# A nanobody against RadA, one side chain at a time

The target was the DNA repair protein RadA from Gammaproteobacteria, possibly a single domain of it, and the binder was a nanobody of 113 residues.

Target sequence: MWRPTADLAVLAAIISSLRNKALPRDWVLFGEVGLTGEIRPVQAGEERIRDASKHGFSHAIVPAANAPRKPLKGMKVTAVKHLSEVISALREAAI

Starting design: DVQLQASGGGSVQAGGSLRLSCVASQNISNFLLLGWYRQVPGSQRERVALIIADYILYAGSVEGRFTISRDNAKNSIYLQMNNLKPEDSAVYYCRAYGDRSYWGQGTQVTVSS

The starting design lay against a largely hydrophobic, mostly helical surface. Its CDR2 supplied much of the contact: L50 rested on target L18, I52 on target L11 and L83, Y55 on target I87, and L57 on target I15. From CDR1, L32 reached target A6 and L35. Framework R47 lay along target I14 and hydrogen-bonded to S17, while target R19 formed a backbone hydrogen bond with binder Y58 and a salt bridge with binder E63.

Residues are numbered sequentially along each chain, not by an antibody scheme. All structures and binding effects here are model predictions, and experiments might show otherwise. Each trial mutated the baseline, the best design up to that point.

## Trial 1: A53P

Proline replaced A53, a CDR2 residue that only brushed target L35, T36, G37 and L83. The A53P variant seemed, by prediction, to bind less strongly than the baseline and was dropped. P53 fitted more closely against target L35, G37 and L83, but its neighbour I52 lost contact with target L11. The rigid ring may have bent the loop, gaining local contact at the expense of a more useful one.

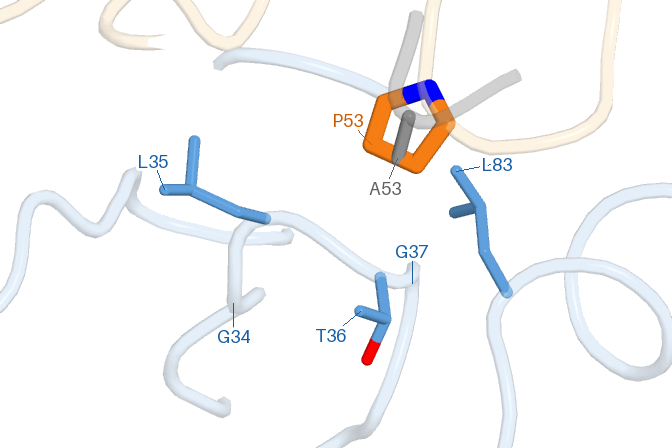
A53P beside target L35, T36, G37 and L83, with the old side chain in gray, the new one in orange and target residues in blue. Each close-up shows one of several predicted models, with close polar atoms joined by dashes; the description keeps to bonds found in a majority of the models.

## Trial 2: L50D + G98A

L50 in CDR2 rested on target L18, and G98 in CDR3 grazed target P4. Once L50D + G98A was introduced, the nanobody became a much weaker binder in the model, and the pair was discarded. The complex could no longer be placed with confidence. A carboxylate is costly to bury against a leucine, which made D50 a plausible cause, although G98A could have contributed.

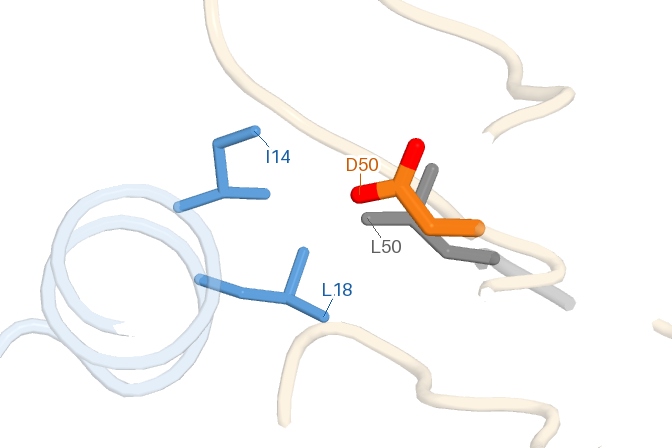
L50D with target I14 and L18.

## Trial 3: L50V

The leucine facing target L18 was next shortened to valine. Predicted binding under L50V was impaired, and leucine stayed. Again no reliable binding geometry emerged. Valine is hydrophobic too, but it is shorter and branches nearer the backbone, so the position probably needed leucine's reach and shape as well as its nonpolar character.

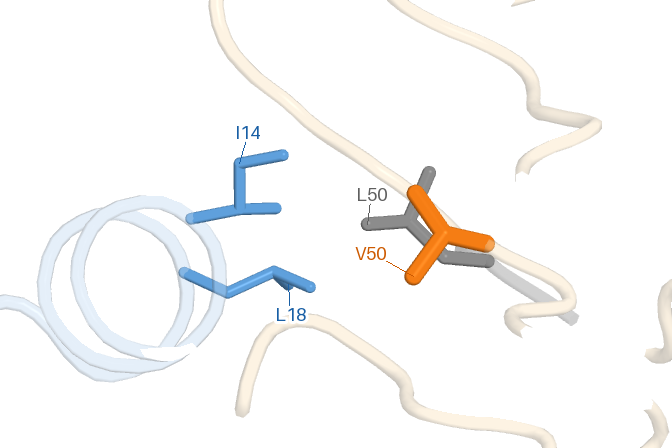
L50V with target I14 and L18.

## Trial 4: N30D + Y55D

Aspartate replaced both N30, which skimmed target P4 and L35 from CDR1, and Y55, which lay on target I87. Compared with the baseline, the binder carrying N30D + Y55D showed a large gain in predicted affinity and became the new baseline.

D30 only brushed target L35, whereas D55 kept the contact with I87 and added S84. Binder A53 also settled onto target T36, and binder L57 onto I87. Removing the bulky tyrosine may have let CDR2 sit closer, but the two mutations arrived together and neither could be credited alone.

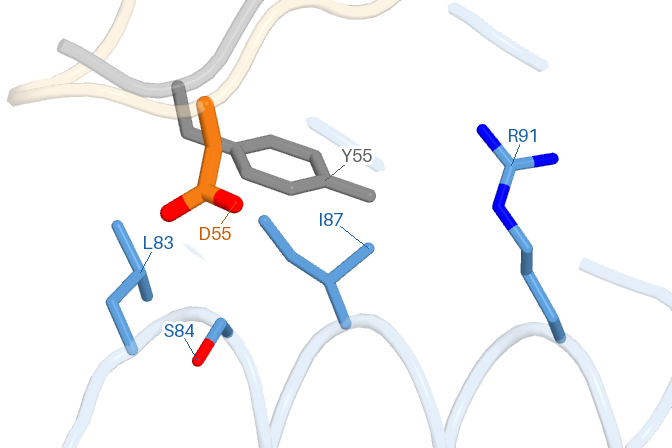
Y55D with target L83, S84, I87 and R91.

## Trial 5: L50F + A59M

Two CDR2 side chains were enlarged: L50, on target L18, and A59, at the fringe of target L18 and R19. With L50F + A59M in place, predicted binding fell sharply, and the baseline stood. The model gave no dependable arrangement of the two proteins. Either larger side chain might have crowded the helix around target L18.

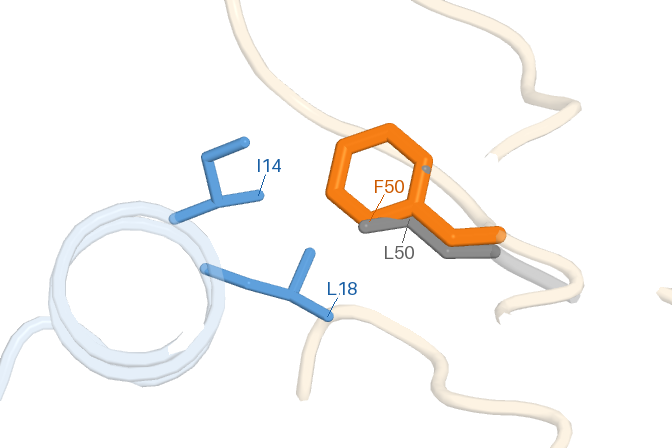
L50F with target I14 and L18.

## Trial 6: S101A

This mutation removed the hydroxyl of S101, a CDR3 residue with no stable target contact. The S101A variant appeared in the model to bind more strongly than the baseline and was carried forward. A101 made no lasting contact either, but binder I52 now reached target I15, and binder D99 met target W2. The effect was presumably indirect, perhaps a small change in how CDR3 lay.

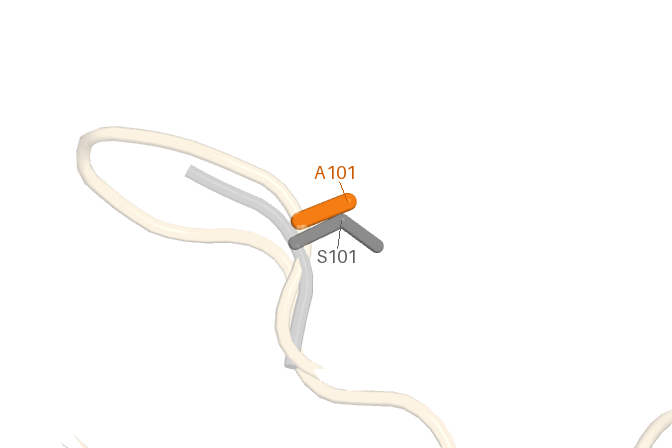
S101A, with no target residue close enough to be drawn.

## Trial 7: I52F + D99Y

Aromatic residues replaced I52, which nestled among target L11, I15 and L83, and D99, which lay against target W2. Once I52F + D99Y was introduced, the design was predicted to be a far weaker binder and was set aside. Its position on the target became uncertain. A phenyl ring may have been too large for the space that isoleucine filled, though the tyrosine could also have been responsible.

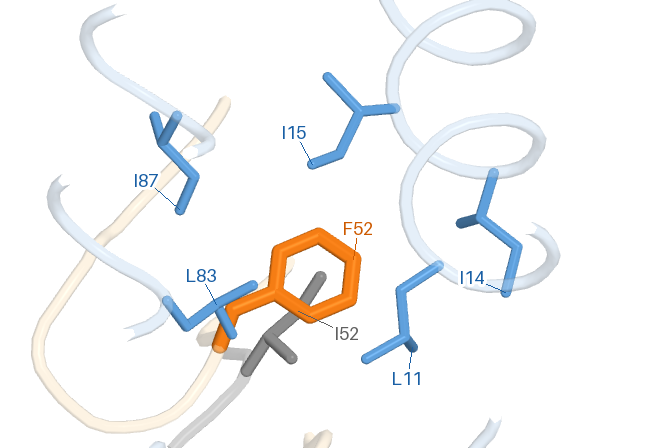
I52F with target L11, I14, I15, L83 and I87.

## Trial 8: Y97D

Y97 in CDR3, which had no persistent contact with the target, became aspartate. Computed binding under Y97D was improved, and this variant took over as the baseline. D97 likewise formed no stable contact, so the contacts did not explain the gain.

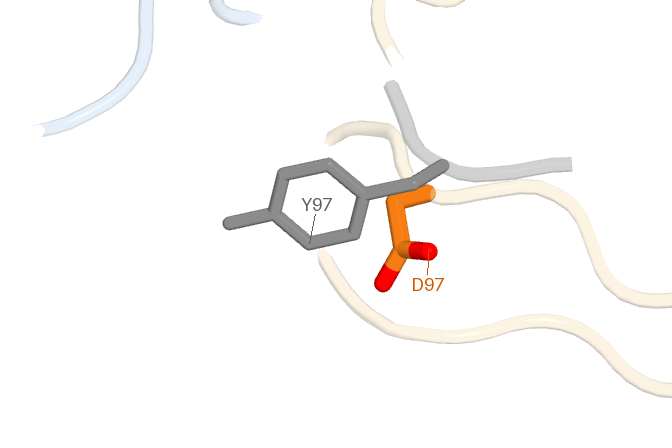
Y97D, with no target residue near enough to be shown.

## Trial 9: D30S + L57E

D30 lightly touched target L35, while L57 spanned target I15 and I87. Relative to the baseline, the binder carrying D30S + L57E showed a large loss of predicted affinity and was not kept.

S30 remained peripheral, near target P4 and L35. E57 still lay on target I15 and formed salt bridges with R19 and R91, but no longer rested on I87. Binder R47 lost a contact it had acquired with target L18, binder D55 lost S84, and the backbone hydrogen bond between binder Y58 and target R19 disappeared. The new ion pairs apparently could not repay these losses, although the share of D30S was unknown.

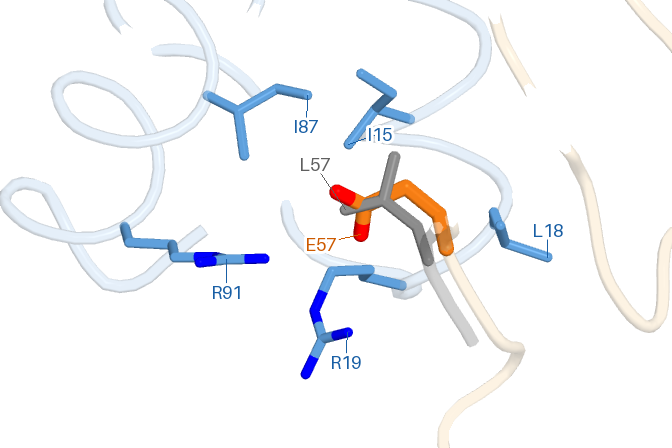
L57E with target I15, L18, R19, I87 and R91.

## Trial 10: L57Q

The same leucine, lying across target I15 and I87, was exchanged for glutamine. With L57Q in place, modelled binding fell, and leucine was retained. Q57 merely skirted target I15, L18, R19, I87 and R91, and binder D55 again lost S84. Since a neutral polar residue also cost contact here, the two target isoleucines probably favored a nonpolar partner.

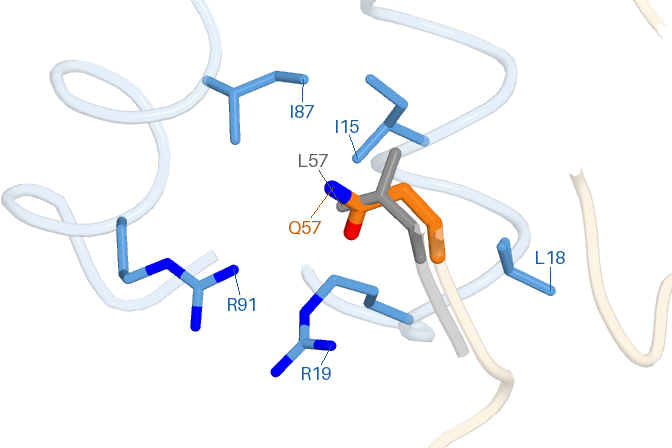
L57Q with target I15, L18, R19, I87 and R91.

## Trial 11: D30V

Valine replaced D30, at the edge of target L35. The D30V variant seemed to bind about as strongly as the baseline in the prediction, so aspartate stayed. V30 made the same glancing contact. The position evidently tolerated quite different chemistry, hinting that Y55D had mattered more in trial 4, without proving it.

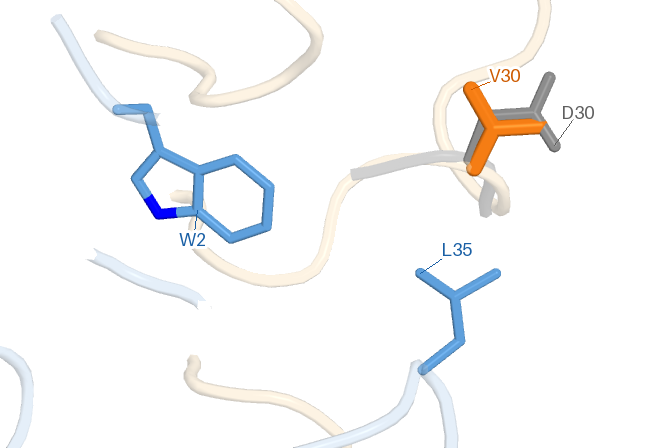
D30V with target W2 and L35.

## Trial 12: F31L

F31 in CDR1 made only light contact with target L35. Once F31L was introduced, the nanobody became a weaker binder by prediction, and the mutation was dropped. L31 grazed target W2 and L35, a difference too small to account for the result. The aromatic ring may have helped to shape CDR1 itself.

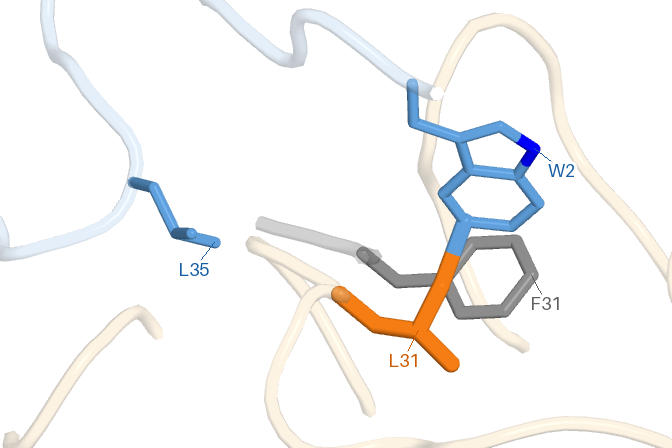
F31L with target W2 and L35.

## Trial 13: Y102F

This trial removed the hydroxyl from Y102, a CDR3 residue without sustained target contact. Predicted binding under Y102F was preserved, and the baseline was unchanged. F102 also stayed out of the interface, suggesting that the hydroxyl contributed little.

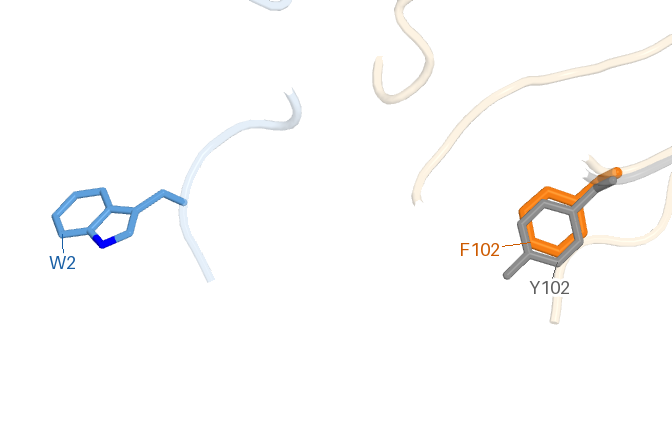
Y102F with target W2.

## Trial 14: D55L

Leucine replaced D55, which sat against target S84 and I87. Compared with the baseline, the binder carrying D55L showed essentially no change in computed affinity, and D55 remained. L55 kept both contacts and added target L83, to no net benefit. A negative charge thus seemed unnecessary here. Any advantage over the original tyrosine more likely came from smaller size, which aspartate and leucine shared.

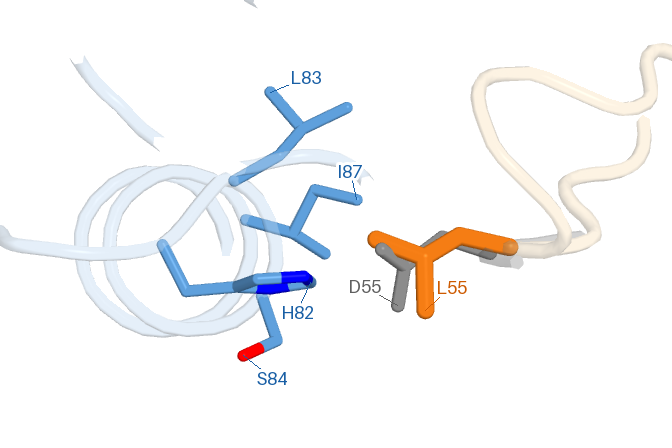
D55L with target H82, L83, S84 and I87.

## Trial 15: Y102D

Y102, still without a stable target contact, was changed to aspartate. With Y102D in place, predicted binding stayed level, and the tyrosine was kept. D102 did not engage the target, and binder L32 lost its contact with target A6 at no evident cost. Neither the ring nor the hydroxyl at position 102 appeared important for binding.

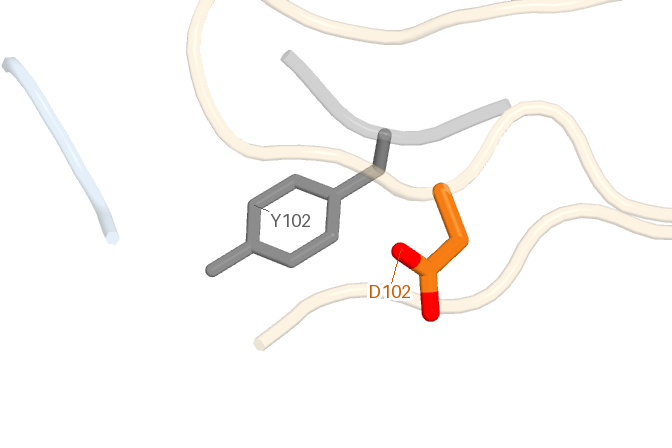
Y102D, with the old binder laid onto the new pose and no target residue close enough to be drawn.

## Trial 16: L32V

Valine replaced L32, which fitted against target T5, A6 and L35. The L32V variant appeared in the model to bind far less strongly than the baseline and was discarded. V32 made only loose contact with target T5, V33, G34, L35 and L83, and binder A53 came away from target T36. The shorter side chain probably could not fill the space between these target loops, loosening the adjacent part of CDR2 as well.

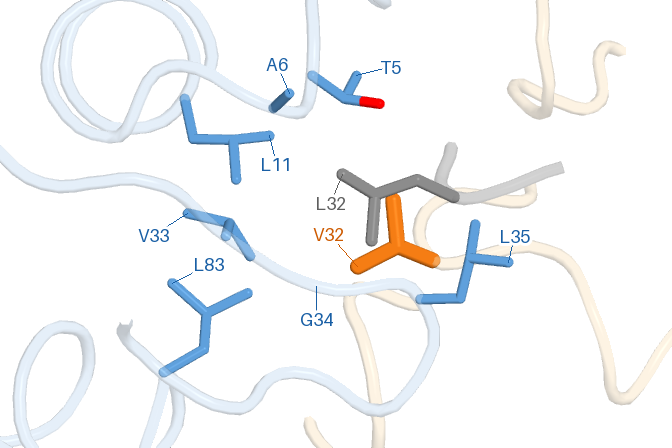
L32V with target T5, A6, L11, V33, G34, L35 and L83.

## Trial 17: L33F + L50Y

Two leucines became aromatic: L33 in CDR1, which by now rested on target I14, and L50, on target L18. Once L33F + L50Y was introduced, the design was expected to be a much weaker binder and was not adopted. No trustworthy model of the complex resulted. Both rings would have faced the same target helix, where there may have been too little room, but their effects could not be separated.

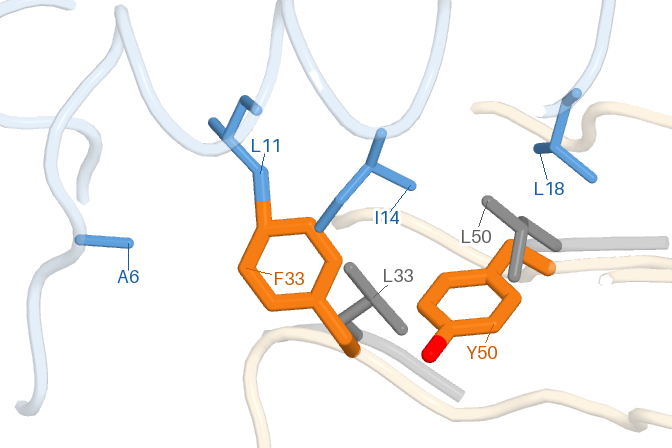
L33F + L50Y with target A6, L11, I14 and L18.

## Trial 18: L33A

The leucine on target I14 was cut back to alanine. Modelled binding under L33A was severely impaired, and leucine stayed. A33 made no stable target contact, and the damage spread: binder L32 lost target A6, R47 lost target L18, and I52 lost target I15. L33 therefore seemed both to cover I14 and to hold the surrounding interface in place.

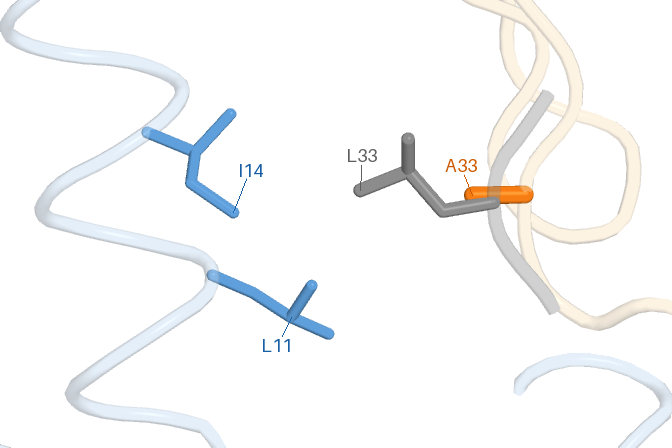
L33A with target L11 and I14.

## The final design

The best design overall was the baseline reached in trial 8, carrying N30D + Y55D + Y97D + S101A. It was predicted to bind far more strongly than the starting design, and its interface was modelled with confidence.

Final design: DVQLQASGGGSVQAGGSLRLSCVASQNISDFLLLGWYRQVPGSQRERVALIIADDILYAGSVEGRFTISRDNAKNSIYLQMNNLKPEDSAVYYCRADGDRAYWGQGTQVTVSS

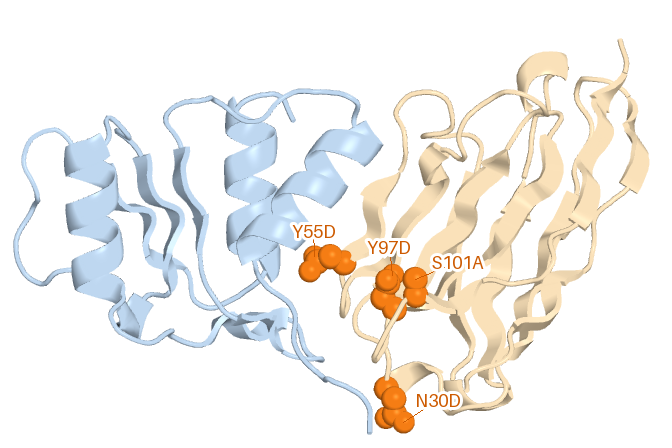
The final complex, with the target in pale blue, the binder in pale orange and the side chains that differ from the start as orange spheres.

## What the predictions favored

The predictions favored medium-sized aliphatic side chains over the target's hydrophobic surface. Binder L32 covered target T5, A6 and L35, L33 covered I14, L50 covered L18, and L57 bridged I15 and I87. Each leucine was supported by a single mutation that lowered predicted binding. Binder I52, among target L11, I15 and L83, belonged to the same core, though it was changed only as part of a pair. At the rim, the hydrogen bond from binder R47 to target S17 and the bonds from binder Y58 and E63 to target R19 persisted in the final design, but these residues were never mutated.

Around the core, the model preferred phenylalanine to leucine at binder position 31 and alanine to proline at 53. Position 55 accepted aspartate or leucine, and positions 30 and 102 were tolerant. D97 and A101 were favored despite making no stable target contact.

The changes to avoid, by these predictions, were shortening the leucines at 32, 33 and 50 and making position 57 polar, even where that offered salt bridges. Aromatic rings at 33, 50 or 52 and a charge at 50 were also suspect, although each was seen only alongside another mutation.